Q: Which surface of the target does the binder cover? The target is UDP-N-acetylmuramoylalanine--D-glutamate ligase from Tumebacillus, possibly just one domain, and the binder is an antibody Fv.

Target: MGESKRVTLDFCNGNLMSFTQELFLSLREEHPEWNISKYGCLTNCGECAVRPFAILNDDIVAAETPEELRTKLLERIEQL

Starting Fv: VH: QVQLVQSGGGVVQPGRSLKLSCLASGYLSSIDYLNWVKQRPGRGLEWIGRISHDTDETHYNQDFKDRFTISRDKSKNTLYLQMNSLRPEDTAVYYCARTIVARFADWGQGTLVTVSS VL: DIQMTQSPSTLSASVGDRVTITCKASENVYNDLSWYQQKPGKAPKLLIYGAKRLETGVPSRFSGSGSGTDFTLTISSLQPDDFATYYCGQDYDKSVTFGQGTKVEVK

Computed backbone of the complex, before any changes:
Amino acid sequence: MGESKRVTLDFCNGNLMSFTQELFLSLREEHPEWNISKYGCLTNCGECAVRPFAILNDDIVAAETPEELRTKLLERIEQL
Amino acid sequence: QVQLVQSGGGVVQPGRSLKLSCLASGYLSSIDYLNWVKQRPGRGLEWIGRISHDTDETHYNQDFKDRFTISRDKSKNTLYLQMNSLRPEDTAVYYCARTIVARFADWGQGTLVTVSS
Amino acid sequence: DIQMTQSPSTLSASVGDRVTITCKASENVYNDLSWYQQKPGKAPKLLIYGAKRLETGVPSRFSGSGSGTDFTLTISSLQPDDFATYYCGQDYDKSVTFGQGTKVEVK
């Protein structure tokens, strides 16, 4: 418990508009201590536009639904 | 940290070809790109293109795509820039660089290419 | 291509000065904007990414602000190590572009 855990969480605009807008807003509200940001493009947006994803500490996390993505993100962050 | 060590530069005559190398070491993720960037003496930075670490998909600056080709050898962790039909304006320092999350996070030391008669 | 225009091209300053460099994009690049420092004979070094995030190991006197098309790099109190050339670069579009550079030199 002596170490601070850094959470950097990045969303891209295209993916937000299709899948993750509500997730982004809710996580930003619930976790003001996390460094959450919106980028225009993070990867090859054409391929990534088919499912929800985010970049957690420079590592991609993807899921079939935004609810599943939330669960994966929270589990990964808890393990930090 | 990703370390990028470059080689393959030199002096060449106009019209000739040259292939630059960049040895990458360290962890590269599925969202990493490896890039080439040109800098003419006393001038700014000009992006040439890049290759995806995960898929080998390439993207090019239109100004270079007809003469320059980016490739890599995964077994050697080496990025290449093939430069054809070289011109005097291609005289520059060439950097390889790693991008992740829309930023150039790691840079090689640069390789000087001189194109002159 | 998205054009990145830096101002000023050259800036003369003294140690302790507050230095402000601006970068304007011809189109919206969201937060896909980074700032780099380069000294003669050396590769560029990342300072700021995501428009305002400080890279690990970079002194806190460096800060970035802005979003969309208008961005600013600020050095709150210039140090001797900060005389260098600074570049902005966007990585939103499939064709990465850099500003033309701002040389910060001794007054």

A: It covers a strand and loop running from Asn35 to Asn44, flanked by Asp10 and Asn13 and by a patch of Ile55, Asp58 and Ile60. Numbering is sequential along each chain; antibody residues are marked heavy or light, and all others are the target's. Structures and outcomes here are computed, not measured, with each effect resting on a model's assessment of the interface. Every variant is compared with the parent, the best design so far.

Q: What does heavy E57T do?

A: The modelled interface deteriorates sharply. In the parent, heavy Glu57 in CDR-H2 hydrogen-bonds to Asn44. Threonine is shorter and uncharged and may not reach, but the variant cannot be placed reliably enough to tell.

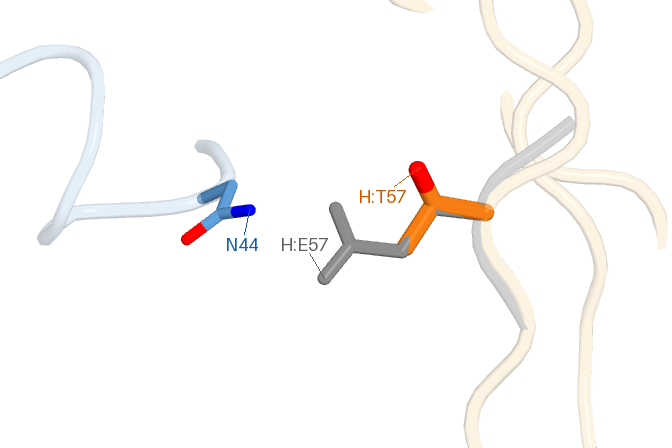
Heavy E57T near Asn44, overlaid on the parent's pose, with the old side chain gray, the new one orange and target residues blue. The close-ups each come from a single predicted structure, whose polar contacts are dashed; the text counts only contacts that most of the models share.

Q: And heavy S30A with heavy V101I?

A: This is a much poorer predicted binder, with no dependable pose. Heavy Ser30 in CDR-H1 only grazes Ile60 in the parent, while heavy Val101 in CDR-H3 rests against Tyr39. Isoleucine's extra carbon could crowd that contact, though either mutation may be responsible.

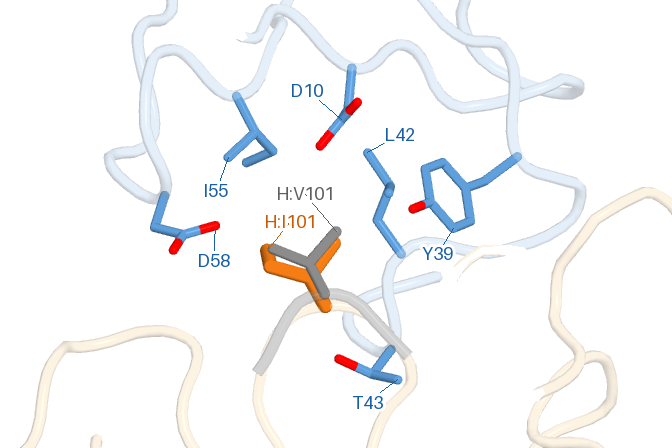
Heavy V101I with Tyr39, Leu42 and Ile55.

Q: What about light D32N?

A: Predicted affinity is higher, and this variant becomes the parent. Like the aspartate, light Asn32 in CDR-L1 lies against Tyr39 and Gly40 and hydrogen-bonds to the backbone of Gly40 and Cys41. A neutral amide may be easier to bury there than a charge. Elsewhere, heavy Tyr33 and light Lys94 gain contact with Thr43. The bond from heavy Glu57 to Asn44 disappears, so it seems dispensable.

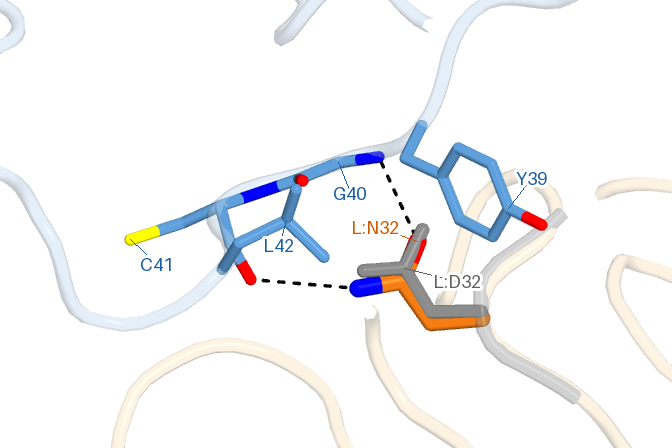
Light D32N beside Tyr39, Gly40 and Cys41.

Q: How do light Y49H and light Y92H fare together?

A: The modelled interface improves, and both are carried forward. Light 49, a framework position, only brushes Tyr39 with either side chain. In CDR-L3, light His92 keeps the tyrosine's packing against Gly40 and Cys41 and adds a hydrogen bond to the Cys41 backbone. That bond is a plausible contributor, but the pair shares the credit.

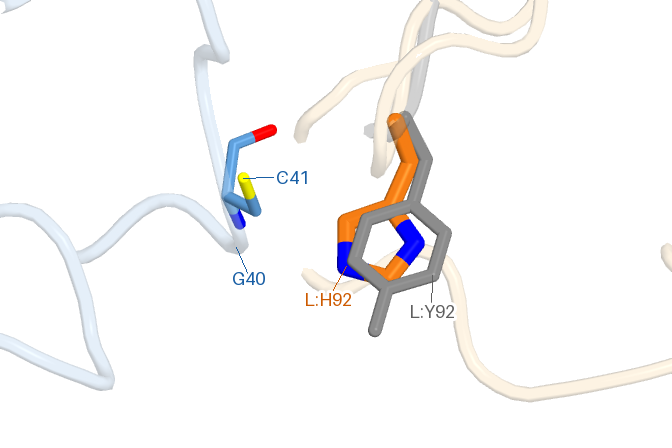
Light Y92H beside Gly40 and Cys41.

Q: What happens with heavy V101I and light R53K?

A: The predicted effect is strongly negative. Heavy Val101 touches Tyr39, Leu42 and Ile55 in this parent; isoleucine loses Leu42, and heavy Ile31 loses Ile55. In CDR-L2, lysine keeps light Arg53's salt bridge to Asp10 and its bond to Tyr39, but trades the hydrogen bonds with Asn35 for one with Ser37. Arginine's broad head may be better at linking several partners, though the two effects cannot be separated.

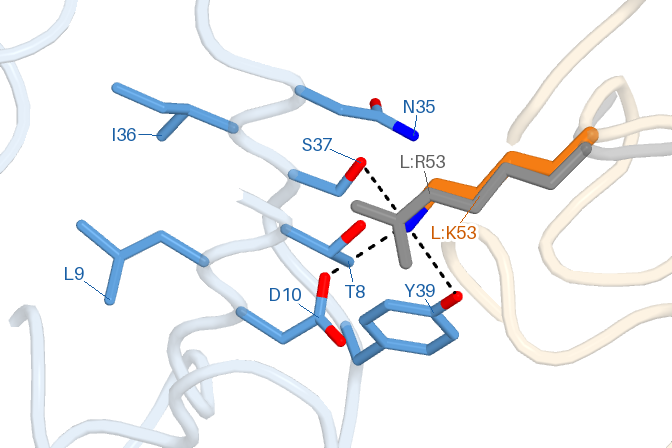
Light R53K among Asp10, Asn35, Ser37 and Tyr39.

Q: And heavy Y33W with light N32D?

A: Predicted affinity is far lower. Heavy Tyr33 in CDR-H1 sits against Thr43 and Asn44; the larger tryptophan hydrogen-bonds to Thr43 but leaves Asn44, and heavy Arg50 loses its own bond to Thr43. Light Asp32 retains the backbone bonds but no longer packs against Gly40. Added bulk, restored charge or both could be the cost.

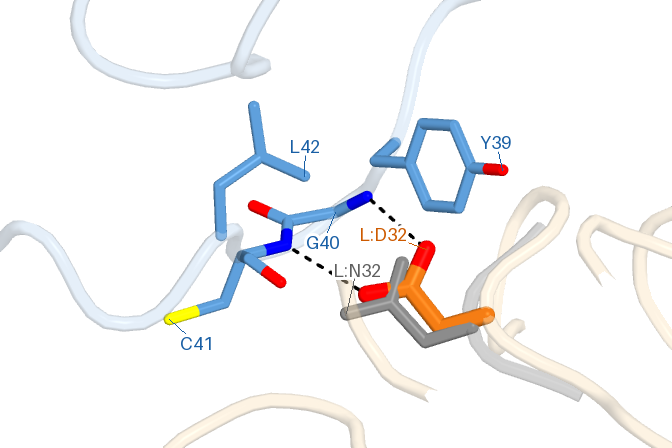
Light N32D with Tyr39, Gly40 and Cys41.

Q: What comes of heavy V101S with light K94L?

A: The variant is a poorer predicted binder. The small, polar serine only skims Tyr39, Leu42 and Ile55, probably leaving valine's hydrophobic niche underfilled. Leucine at light 94 in CDR-L3 meets Thr43 as lysine does, although neighbouring light Asp93 loses its backbone bond to Cys41. Neither mutation is isolated here.

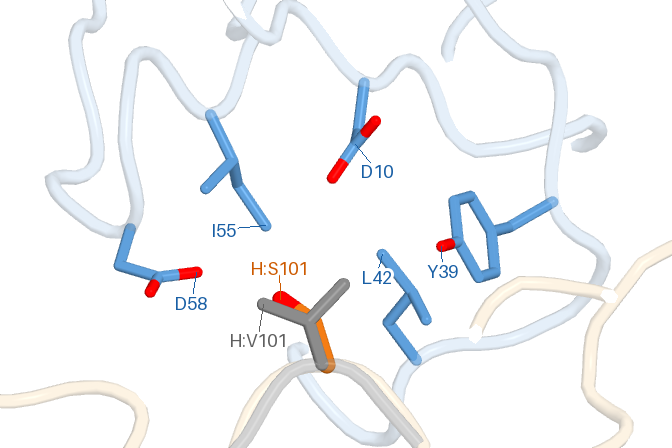
Heavy V101S near Tyr39, Leu42 and Ile55.

Q: How about light Y30A with light N31T?

A: The modelled interface deteriorates greatly, and the pose becomes uncertain. In the parent's CDR-L1, light Tyr30 spreads over Asn13, Tyr39 and Gly40, and light Asn31 hydrogen-bonds to the Lys38 backbone. Alanine cannot cover as much as a ring, and threonine may miss the bond.

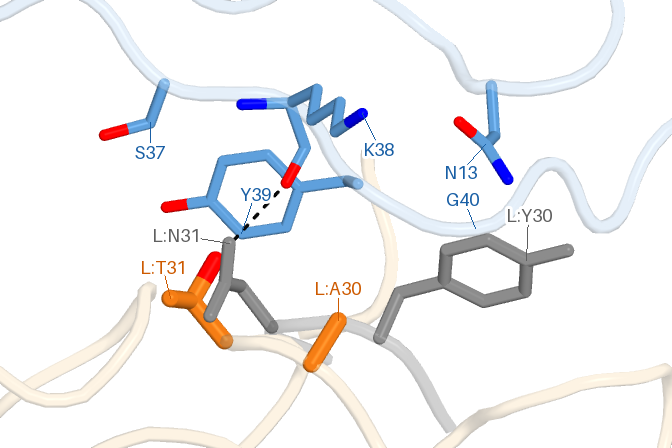
Light Y30A and N31T near Asn13, Lys38, Tyr39 and Gly40.

Q: What does heavy S29D do?

A: Its predicted effect is large and negative, leaving no trustworthy pose. Heavy Ser29 in CDR-H1 lies at the fringe of Asp58. Aspartate would bring negative charge toward Asp58 and Asp59, so repulsion is a reasonable guess, as is a disturbed loop.

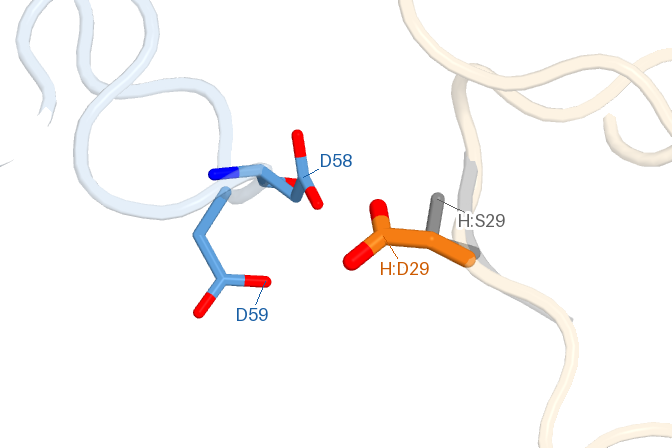
Heavy S29D overlaid on the parent's pose, near Asp58 and Asp59.

Q: And light N32D with light H92Y?

A: Predicted affinity is much lower, and the model finds no convincing placement. These reversions replace both side chains that hydrogen-bond to the Cys41 backbone in the parent. The start has the same residues and does hold a pose, so the surrounding sequence may matter too.

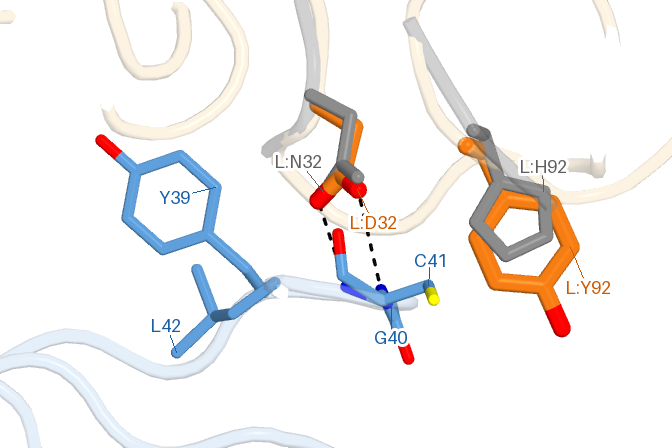
Light N32D and H92Y around Gly40 and Cys41.

Q: What about light Y30F?

A: Predicted affinity is essentially unchanged, and the parent stays. Phenylalanine covers Asn13, Tyr39 and Gly40 just as tyrosine does, suggesting that the hydroxyl adds little. Light Asp93's backbone bond to Cys41 is lost at no evident cost.

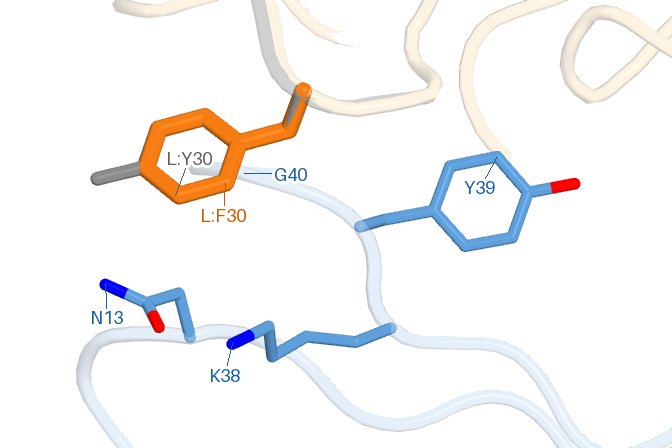
Light Y30F against Asn13, Tyr39 and Gly40.

Q: And heavy S30T?

A: The predicted effect is neutral, so it is not kept. Serine brushes Asn44 and Ile60, and threonine only Ile60, while heavy Tyr33 gains a hydrogen bond to Thr43. This edge position seems to have room for another methyl group.

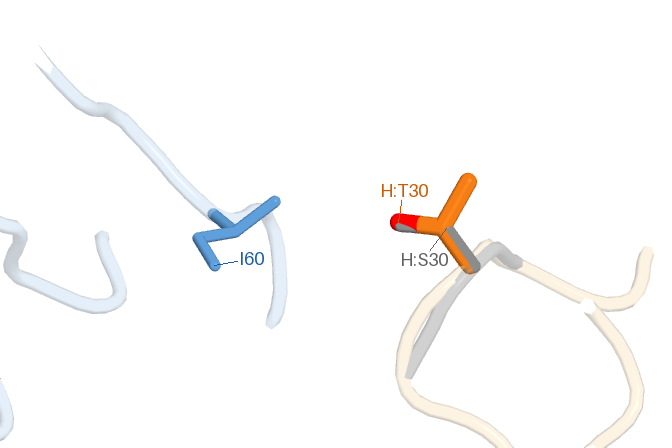
Heavy S30T near Ile60.

Q: How do heavy I31L and heavy V101Y fare?

A: They give a far poorer predicted binder. Heavy Ile31 in CDR-H1 rests on Ile55 and Ile60; leucine keeps Ile60 but exchanges Ile55 for Asn44. Heavy Tyr101 reaches the backbone of Asp58 and Ile60 with hydrogen bonds, yet gives up Tyr39 and Leu42. Heavy Ile100 and heavy Ala102 also lose their contacts. The ring may be too large for valine's place, though leucine could share the blame.

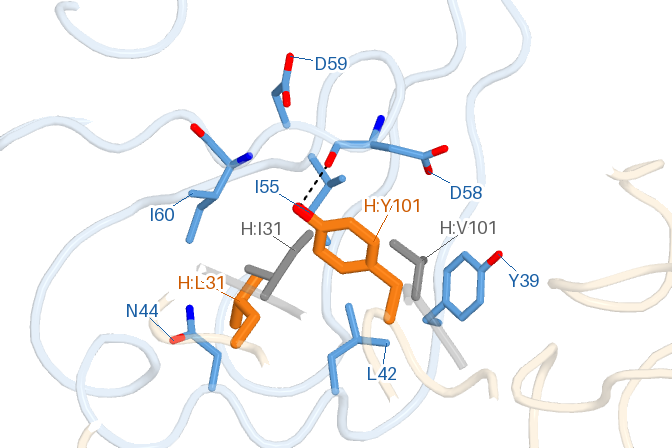
Heavy V101Y and I31L among Tyr39, Leu42, Asn44, Ile55, Asp58 and Ile60.

Q: What does heavy S30R do?

A: The modelled interface is about as good as before, and the parent is retained. Where serine makes only glancing contact, arginine lies against Ile60 and forms a salt bridge with Glu47. A salt bridge at the rim may barely repay the cost of ordering a long, well-hydrated side chain.

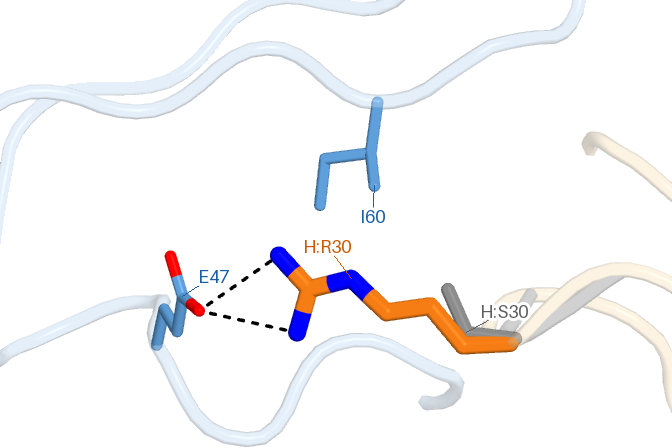
Heavy S30R with Glu47 and Ile60.

Q: And heavy S29D with heavy I100G?

A: Predicted affinity is markedly lower, and no pose is well supported. Heavy Ile100 in CDR-H3 leans on Asp58 in the parent; glycine removes that side chain and may loosen the loop. Since heavy S29D is already very damaging alone, this says little about the glycine.

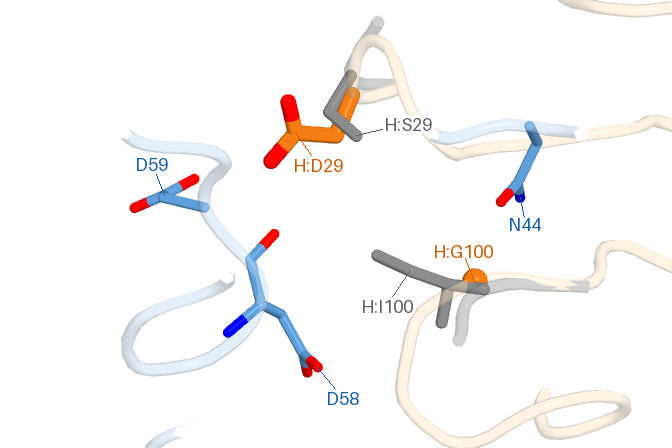
Heavy I100G and S29D overlaid on the parent's pose, near Asn44, Asp58 and Asp59.

Q: What about heavy S29L with heavy S30G?

A: The modelled interface deteriorates badly. The serines make faint contact with Asp58, Asn44 and Ile60, and neither replacement touches the target consistently, while heavy Val101 picks up Asp58. Such small contact changes do not explain the drop; the shape of CDR-H1 may be affected.

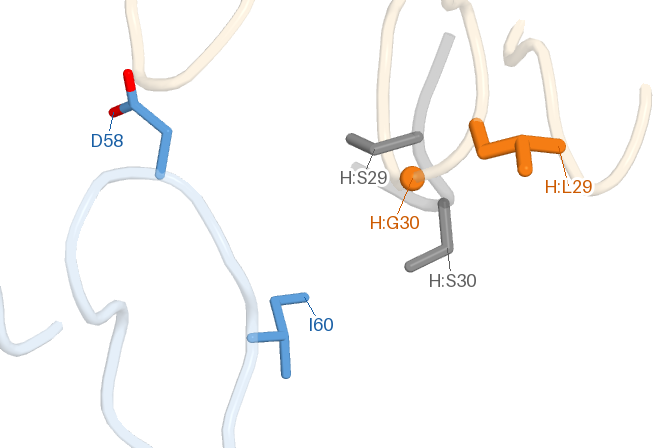
Heavy S30G and S29L near Asp58 and Ile60.

Q: What does light N32D do alone?

A: The predicted effect is strongly negative, with no reliable pose. Asparagine bonds to the Gly40 and Cys41 backbone, and aspartate does too in the designs where it can be placed, so the preference probably concerns charge. This mutation could by itself account for the losses in both pairs containing it.

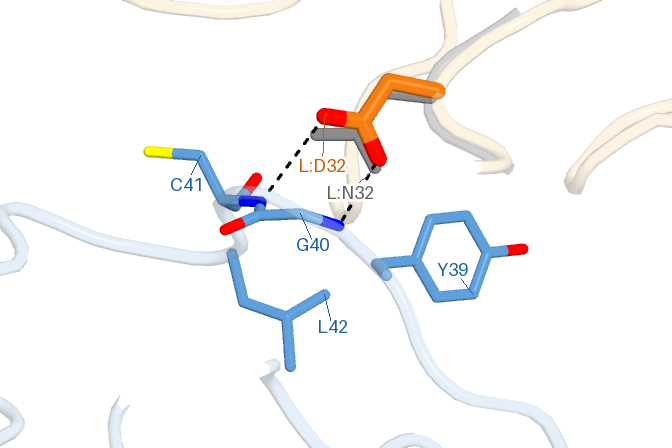
Light N32D near Tyr39, Gly40 and Cys41.

Q: And heavy A102L?

A: It is a much poorer predicted binder, and its position on the target is unresolved. Heavy Ala102 in CDR-H3 sets its methyl group against Tyr39, where there may be no space for leucine.

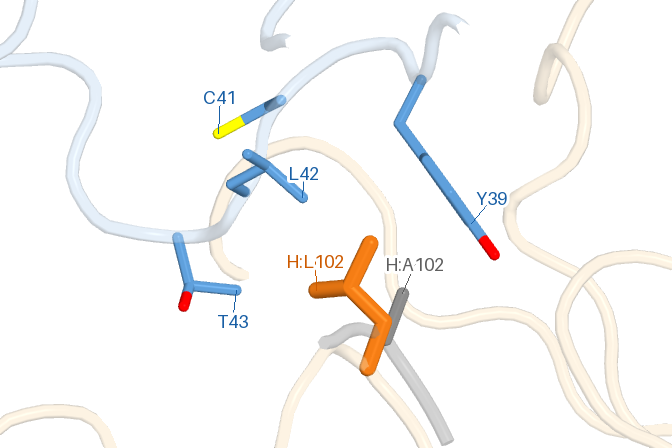
Heavy A102L near Tyr39, Cys41, Leu42 and Thr43.

Q: Which design is best overall?

A: The one carrying light D32N, Y49H and Y92H, with the heavy chain unchanged. It is a far better predicted binder than the start, although confidence in its modelled interface is only moderate.

Final Fv: VH: QVQLVQSGGGVVQPGRSLKLSCLASGYLSSIDYLNWVKQRPGRGLEWIGRISHDTDETHYNQDFKDRFTISRDKSKNTLYLQMNSLRPEDTAVYYCARTIVARFADWGQGTLVTVSS VL: DIQMTQSPSTLSASVGDRVTITCKASENVYNNLSWYQQKPGKAPKLLIHGAKRLETGVPSRFSGSGSGTDFTLTISSLQPDDFATYYCGQDHDKSVTFGQGTKVEVK

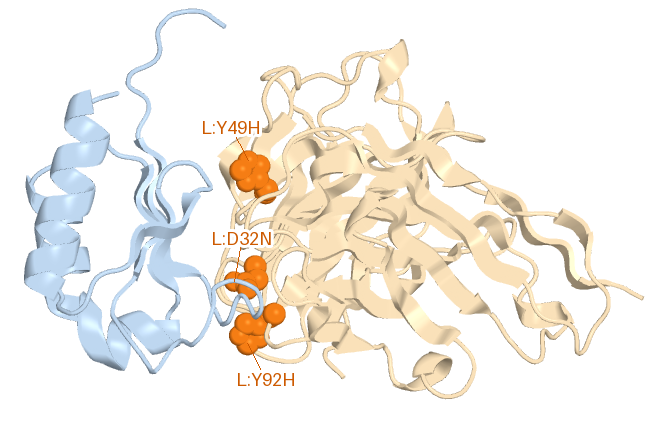
The final complex, with the target pale blue, the binder pale orange and side chains that differ from the start as orange spheres.

Q: What does this target want from a binder?

A: The predictions favor neutral hydrogen-bonding side chains against the Gly40 and Cys41 backbone: asparagine at light 32 most clearly, and histidine at light 92, whose support comes only in combination with light His49. Around Tyr39 they favor an aromatic ring at light 30 and compact hydrophobic residues, heavy Val101 and heavy Ala102.

The best model also pairs light Arg53 with Asp10 and heavy Arg103 with Asp58, bonds light Asn31 to the Lys38 backbone, rests heavy Ile31 on Ile55 and Ile60, and holds Thr43 with heavy Tyr33, heavy Arg50 and light Lys94. None of these is tested alone. Heavy 30 accepts threonine or arginine without gain.

The predictions argue against aspartate at light 32 or heavy 29, leucine at heavy 102 and, in the starting design, threonine at heavy 57. On evidence from paired mutations only, they also disfavor making heavy 101 larger or more polar.